# Sequence changes at the interface between a 71-residue minibinder and a nucleotidyl transferase domain protein

The target is a polymerase nucleotidyl transferase domain-containing protein from Jiella endophytica. The site poses a mixed chemical problem: greasy side chains lie among acids, a base and several threonines, so a binder must bury nonpolar surface while giving the charged and polar groups suitable partners. Structures and effects on binding alike were computed with a predictive model, not measured.

Target sequence: MSETRRDPGPMGRSRRNAPIHGLSGLQETPIFCGERERRAMSVVTISERKMREASRRSAAAARVAARLRDYARREGGRFVLFGSAARGTMDHKSDLDVLVDFPIAREHEAFAYLEEACRLEGLDLDALTFRTMSTDFLERNARDLQVLA

Starting binder sequence: SEIEELYKMSMDVLDEIEKFGEFEYTRNARKSVEELYNMAMNGENIDKIRKAFRMFLKLHLKMLIKLIRKQ

Folding the sequences together gives this model.
């Protein structure tokens, strides 16, 4: 009868089931948090923070996209999402990836609006102008474009 | 003038970008630089055109920095 008693960090003690059986005497079933349990809790906490940030970025991207669609309808142009936001696969590090497609003389106003919308939401932004994108770039991303107009 | 300075700087940056083989990018960008220059020379809203020109130059500078960092 040898119990593994690598006793616990100060936190997260689990209730120990009593050893079954056949022993004489009562035993104190220690509830303890082992090194493995502490590491597992640490990993879950890290994963929870990453998932929470991914969800925040996804929700923020949806709100920005709605504002961009409204702007494009008012001002006559379009924004095009690409990358993880367009695919619905944003993670905790994802930028909002946007192509700006407005007449050249008004494009700076569209960029400014986009930048402010992202700033208000705490979103990282990767903004490019549609007019200089290569054919190869557009073909590689064609299935994952989301037009906001 | 600022428009002539912006034109020269834009073309110089695009020349540098071409050294990385981005010829489709620079071909398209040069057309837009010429369009902005012509708008300014034709007496369109000069203040608005300067702002558009500055923004477009800034985009090319970002592209060049990105290409240098990938090298």
């Amino acid at each position: 009868m040898s119990e593994t008693r690598r006793d616990p960090g100060p936190m997260g003690r689990s209730r120990r089931n009593a050893p079954i059986h056949g022993l004489s005497g009562l035993q104190e079933t220690p509830i303890f948090c082992g090194e493995r349990e502490r590491r597992a809790m640490s990993v879950v906490t890290i994963s929870e923070r990453k998932m929470r940030e991914a969800s925040r970025r996804s929700a923020a991207a949806a709100r920005v996209a709605a504002r961009l669609r409204d702007y494009a309808r008012r001002e006559g142009g379009r924004f095009v999402l690409f990358g993880s936001a367009a695919r619905g696969t944003m993670d905790h590090k994802s930028d909002l990836d946007v192509l700006v497609d407005f007449p050249i003389a008004r494009e700076h106003e569209a960029f400014a609006y986009l930048e402010e919308a992202c700033r208000l939401e705490g979103l990282d932004l990767d903004a490019l102008t549609f007019r200089t994108m290569s054919t190869d770039f557009l073909e590689r991303n064609a299935r994952d474009l989301q037009v906001l107009a | 003038s600022e428009i002539e300075e912006l034109y020269k700087m834009s073309m110089d940056v695009l020349d540098e970008i071409e050294k990385f083989g981005e010829f489709e990018y620079t071909r398209n960008a040069r057309k837009s630089v010429e369009e902005l220059y012509n708008m300014a020379m034709n007496g369109e809203n000069i203040d608005k055109i300067r702002k558009a020109f500055r923004m477009f130059l800034k985009l090319h500078l970002k592209m060049l920095i990105k290409l240098i960092r990938k090298q």

On the target, the nonpolar part of the site includes I104, A105, F111, L128 and M133. Around it lie the acids E107, E109, E115 and D126, the base R131, H108, and the threonines T129, T132 and T135. The starting binder met this surface with its second and third helices. On helix 2, E24 hydrogen-bonded to T135, Y25 packed against T132, and E35, L36 and M39 lay against I104. On helix 3, K48 and K51 contacted H108, A52 contacted A105, M55 reached E107, H108 and F111, F56 covered I104, R131 and T132, and L59 sat on F111 and T129. This was the first running best.

**Design 1.** The change was A52G, on helix 3 of the binder, where the alanine methyl packed against target A105. With A52G in place, binding to the target was predicted to be weaker than for the running best, which was retained. G52 made only marginal contact with H108, and M39 lost its packing on I104, although N28 gained a hydrogen bond to the backbone of R131 and K58 a salt bridge with E115. Glycine has no side chain to bury, which probably explains the loss.

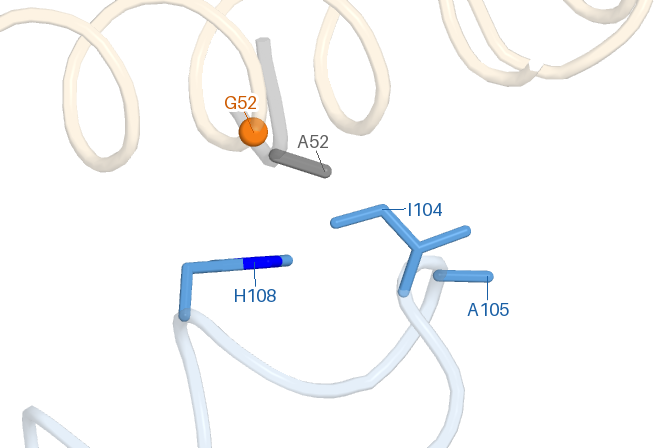
Close-up of A52G with target residues I104, A105 and H108; the old side chain is gray, the new one orange and the target blue. Only one of the repeated predictions is pictured each time, with dashes for its possible hydrogen bonds; the discussion ignores those that don't recur across predictions.

**Design 2.** The change was K48R, at the start of the helix 3 contact surface, where the lysine packed on target H108. Standing against the running best: predicted to match it, so the change was not carried forward. R48 formed a salt bridge with E109 but also lay against R106, a like charge. S32 gained contacts with I104 and R131, while M39 lost I104. The new attraction and the nearby repulsion may roughly have cancelled.

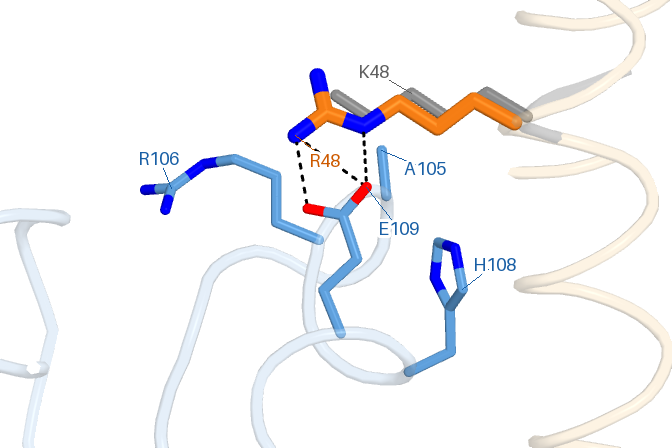
Close-up of K48R with target residues A105, R106, H108 and E109.

**Design 3.** The change was F56V, in the middle of the helix 3 surface, where the phenylalanine covered target I104, R131 and T132. Annotation for F56V: predicted affinity-reducing; the running best stood. V56 only grazed I104 and E107, and a new salt bridge between K66 and D126 did not make up the difference. The smaller side chain, with no aromatic ring, likely left too much of the site uncovered.

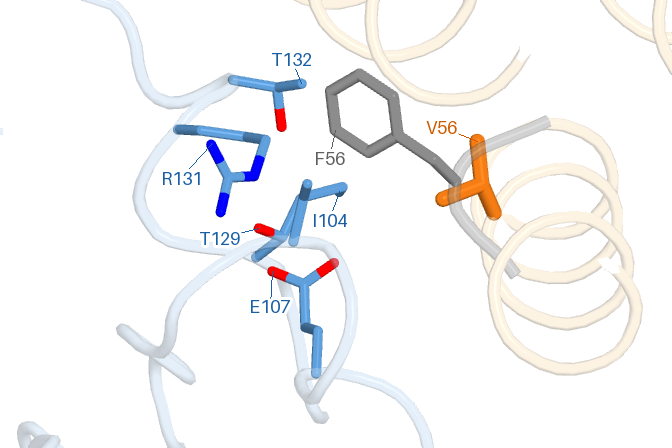
Close-up of F56V with target residues I104, E107, T129, R131 and T132.

**Design 4.** The change was L36Y, on helix 2, where the leucine packed on target I104. With L36Y in place, binding was predicted to be weaker than for the running best, which again remained. Y36 kept I104 and added a hydrogen bond to E107, and Y25, N28 and K66 also gained contacts. However, A52 lost A105, and F56 lost both I104 and R131. The bulkier tyrosine may have cost more packing from its neighbors than its hydrogen bond returned.

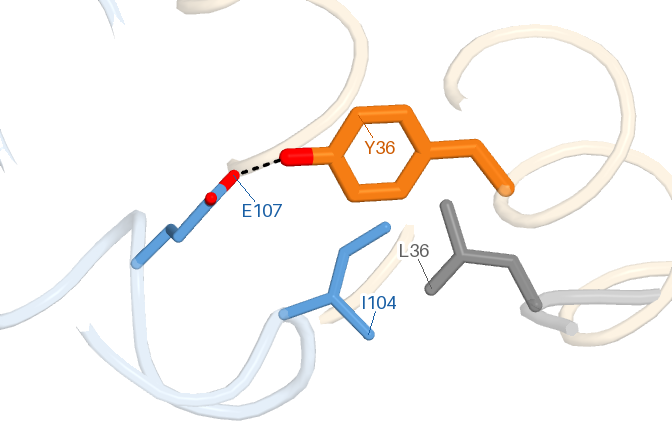
Close-up of L36Y with target residues I104 and E107.

**Design 5.** Three changes were combined: E24Q/E35L/K48R. On helix 2 of the binder, E24 packed on target S134 and T135 and hydrogen-bonded to both the backbone and side chain of T135, while E35 packed on I104. On helix 3, K48 packed on H108. Standing against the running best: predicted to underperform it, so none of the three was kept. Q24 retained S134 and the bond to the T135 backbone but lost its other T135 contacts. L35 still packed on I104, and R48 paired with E109 while again lying near R106. The lost T135 contacts may have contributed, but the changes cannot be separated.

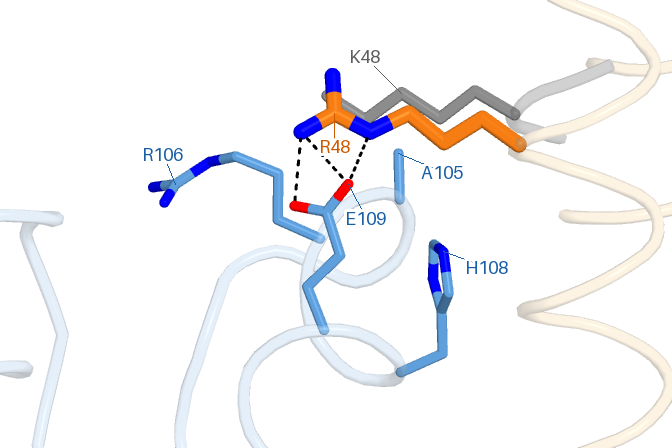
Close-up of the K48R change in this design with target residues A105, R106, H108 and E109.

**Design 6.** The change was A52L, at the helix 3 position altered in design 1, with alanine again the starting point and A105 its contact. Annotation for A52L: predicted affinity-enhancing. It became the new running best. L52 packed on E107 and H108, K48 gained a hydrogen bond to the backbone of A105, N28 packed on T132, and F56 reached E107; M39 lost I104. A larger nonpolar side chain probably buried more surface here, consistent with the weaker prediction for glycine.

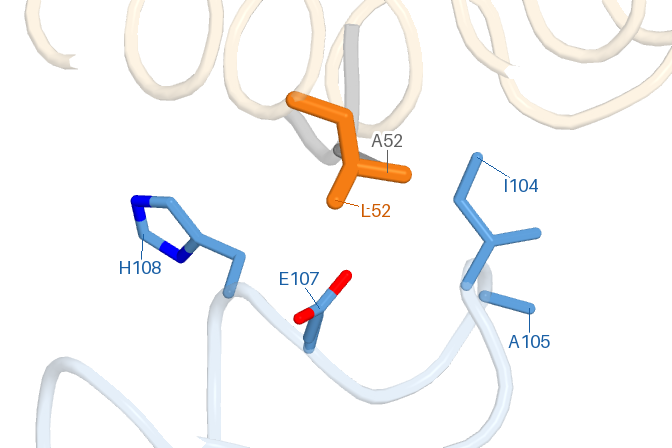
Close-up of A52L with target residues I104, A105, E107 and H108.

**Design 7.** The change was A29K, on helix 2 of the binder, where the small alanine lay at the edge of contact with target T132. With A29K in place, binding was predicted to be much weaker than for the running best, and the change was dropped. The model could not place the variant reliably, so no new contacts can be described. A long, charged side chain may simply not be accommodated at a position previously filled by a methyl group.

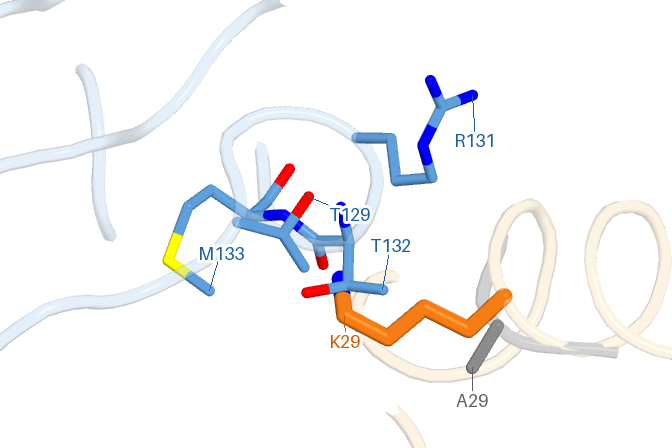
Close-up of A29K with target residues T129, R131, T132 and M133, the variant laid onto the earlier design's pose.

**Design 8.** The change was M63E, on helix 3, where the methionine had no lasting contact with the target. Standing against the running best: predicted to fall far below it, so M63 was retained. E63 made no lasting contact either, and the interface contacts therefore do not explain the size of the drop. One possibility is that a charge in place of a nonpolar side chain disturbed the binder itself.

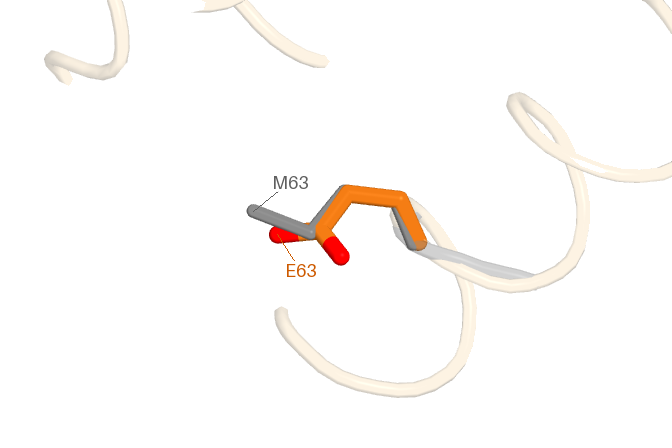
Close-up of M63E, with no target residue close enough to be drawn.

**Design 9.** Three changes were combined: E24I/N28Q/K51H. In the running best, E24 held target S134 and T135 through packing and hydrogen bonds, N28 packed on T132, and K51 packed on H108. Annotation for E24I/N28Q/K51H: predicted strongly affinity-reducing; all three were rejected. No reliable placement was obtained, so the new contacts are unknown. Isoleucine cannot form the side-chain hydrogen bonds that E24 made to T135, a plausible part of the loss, though the shares of the three changes remain unresolved.

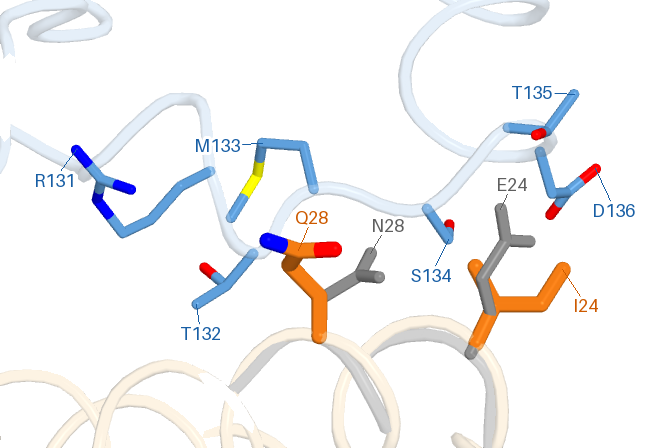
Close-up of E24I and N28Q with target residues R131, T132, M133, S134, T135 and D136, the variant laid onto the earlier design's pose.

**Design 10.** Three changes were combined: Y25S/M55L/L59V. Y25 packed on target T132 and M133 from helix 2 of the binder; from helix 3, M55 covered E107, H108 and F111, and L59 covered F111 and T129. With these changes in place, binding was predicted to be much weaker than for the running best, which was kept. The model again gave no reliable placement. All three replacements shortened or shrank a packing side chain, so lost buried surface is a likely cause, without any one change being identifiable as responsible.

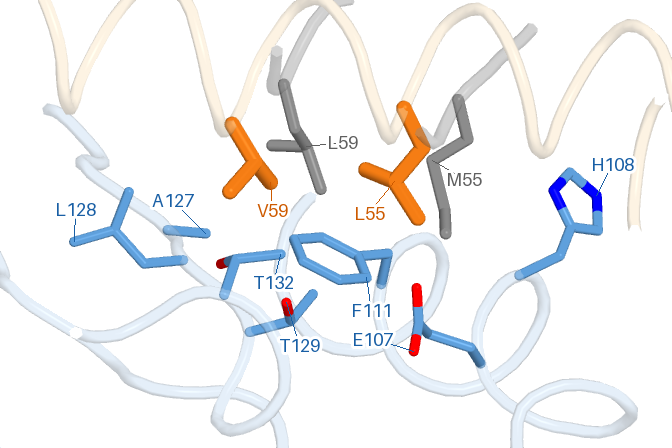
Close-up of M55L and L59V with target residues E107, H108, F111, A127, L128, T129 and T132.

**Design 11.** Three helix 3 changes were combined: M55L/F56Y/K66R. M55 packed on target E107, H108 and F111, F56 on I104, E107 and R131, and K66 formed a salt bridge with D126. Standing against the running best: predicted to outperform it, and all three were carried forward. L55 kept F111, and R66 kept the salt bridge with D126. Y56 held its earlier packing, added T129, and hydrogen-bonded to E107 and R131. A tyrosine can pair aromatic packing with polar contacts, which may have helped, but the gain belongs to the set.

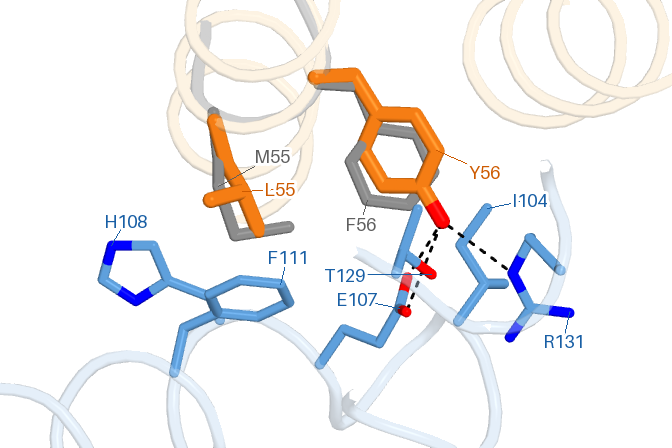
Close-up of M55L and F56Y with target residues I104, E107, H108, F111, T129 and R131.

**Design 12.** The change was S32A, on helix 2, where the serine made only marginal contact with target I104 and R131. Annotation for S32A: predicted affinity-enhancing. The alanine was adopted into the new running best. A32 had the same marginal contacts; K62 gained packing on L128, while Y56 lost its packing on R131. These shifts explain the gain only weakly. Removing a hydroxyl that had no steady polar partner on the target may have helped.

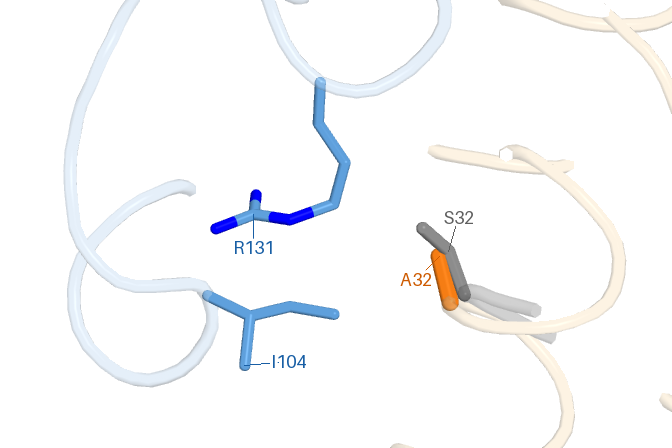
Close-up of S32A with target residues I104 and R131.

**Design 13.** The change was L67V, near the end of helix 3, where the leucine had no lasting contact with the target. With L67V in place, binding was predicted to be about the same as for the running best, and L67 was retained. V67 also stayed clear of the target. Exchanging one nonpolar side chain for another away from the interface would be expected to matter little.

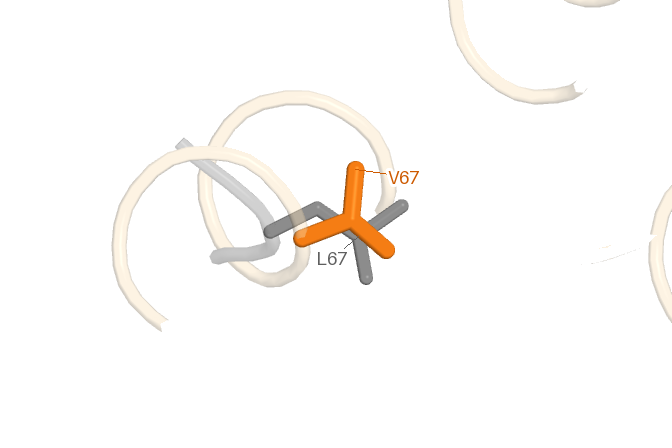
Close-up of L67V, with no target residue close enough to be drawn.

**Design 14.** The change was K31R, on helix 2, at another binder position without lasting target contact. Standing against the running best: predicted to match it, so K31 stayed. R31 made no steady contact, and K62 lost its packing on L128. The positive charge was preserved, in keeping with the small effect.

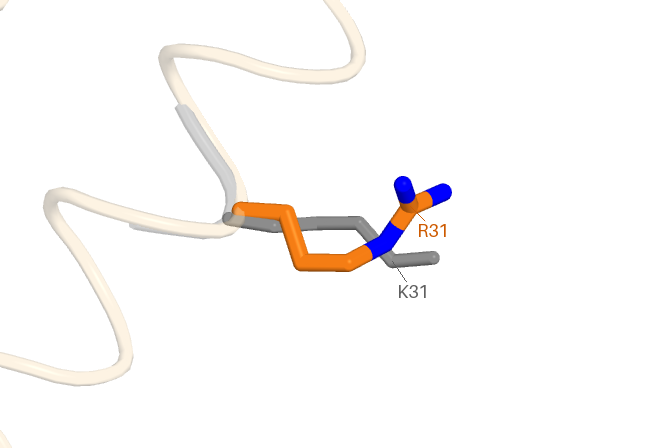
Close-up of K31R, with no target residue close enough to be drawn.

**Design 15.** Three changes were combined: E24Y/N28E/K51Y. These positions again began with E24 bound to target S134 and T135, N28 packed on T132, and K51 packed on H108. Annotation for E24Y/N28E/K51Y: predicted strongly affinity-reducing; the running best was unchanged. Y51 packed on H108 and F111 and hydrogen-bonded to E115, but Y24 lost all steady contact and E28 barely met R131. K48, L55 and Y56 also lost packing. The local gains at Y51 evidently did not offset the rest, and the loss of the E24 contacts is a likely contributor.

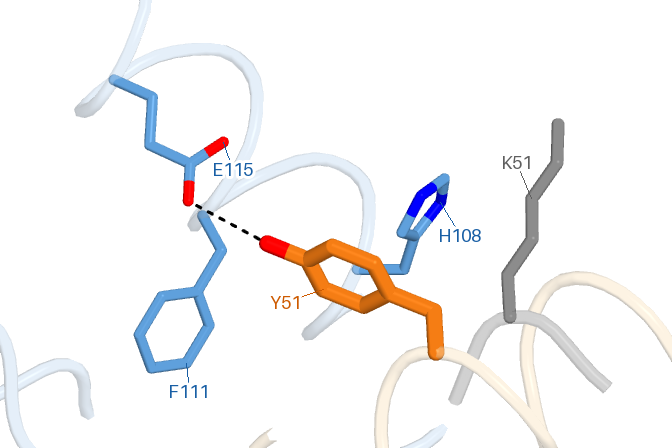
Close-up of K51Y with target residues H108, F111 and E115.

**Design 16.** Three changes were combined: N38E/M41Q/K70A, the first two on helix 2 and the last near the end of helix 3. None of the original side chains had lasting contact with the target. With all three in place, binding was predicted to be about the same as for the running best, so they were not adopted. The new side chains also lacked steady contacts, which fits the small effect.

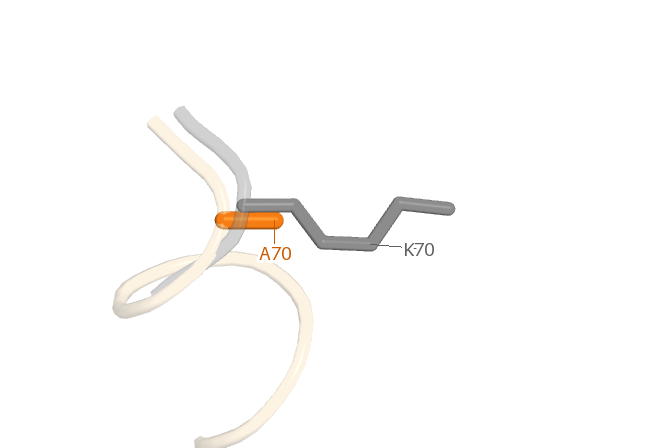
Close-up of K70A, with no target residue close enough to be drawn.

**Design 17.** The change was L59N, on helix 3, where the leucine packed on target F111 and T129. Standing against the running best: predicted to fall far below it, and L59 was kept. N59 hydrogen-bonded to the backbone of A127 and T129 and packed on L128, but the F111 contact was gone, and K48, L55 and K62 each lost packing. A polar side chain was probably a poor substitute for a nonpolar one beside F111, even with new hydrogen bonds.

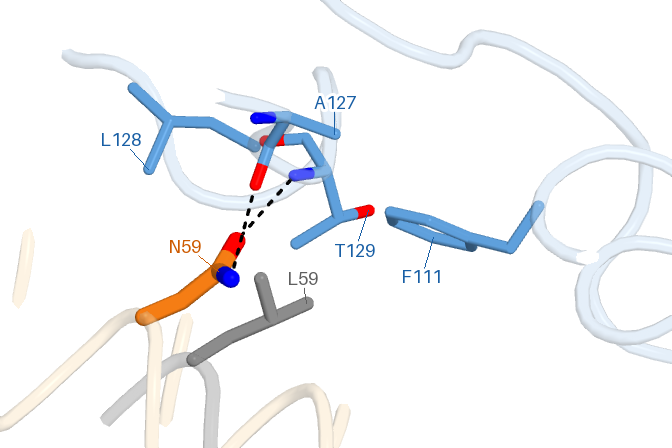
Close-up of L59N with target residues F111, A127, L128 and T129.

The overall best was design 12, which combined S32A, A52L, M55L, F56Y and K66R. Its binding was predicted to be far stronger than that of the starting binder.

Final binder sequence: SEIEELYKMSMDVLDEIEKFGEFEYTRNARKAVEELYNMAMNGENIDKIRKLFRLYLKLHLKMLIRLIRKQ

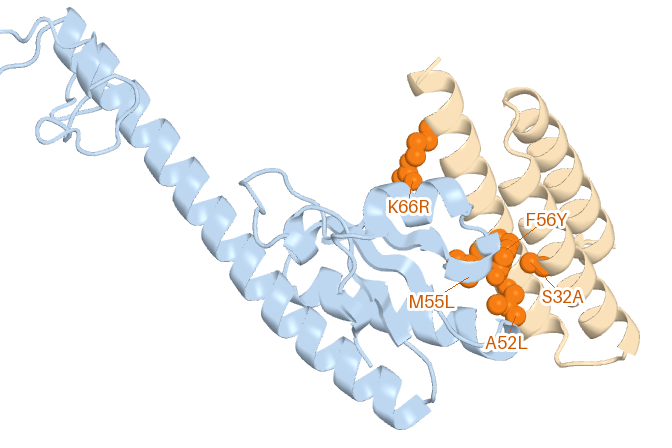
The whole final complex, with the target pale blue, the binder pale orange, and the side chains that differ from the start shown as orange spheres.

**What this target wants from a binder**

The predictions favor a nonpolar core on helix 3 of the binder, flanked by charge-matched contacts. Position 52 has the clearest support: leucine was favored over alanine, and alanine over glycine. Position 59 should stay leucine, since asparagine alone was strongly disfavored and valine appeared in a failed set. Position 56 needs a large aromatic side chain; valine was disfavored, while tyrosine arrived in a favorable set and bonded to target E107 and R131. Leucine at 55 appeared in both a favorable and an unfavorable set, so its own effect is unsettled.

On helix 2, leucine was preferred to tyrosine at 36, and alanine to serine at 32. A small residue is favored at 29, where lysine was strongly disfavored. Glutamate at 24 is worth keeping for its bonds to T135: every set that replaced it was predicted to be weaker, though never with that change alone. Basic side chains at 58, 62 and 66 suit the acids E115 and D126, and at 48 lysine and arginine were equivalent. The main things to avoid are lost nonpolar bulk facing F111 and I104, and a charge at 63, even though that position does not touch the target.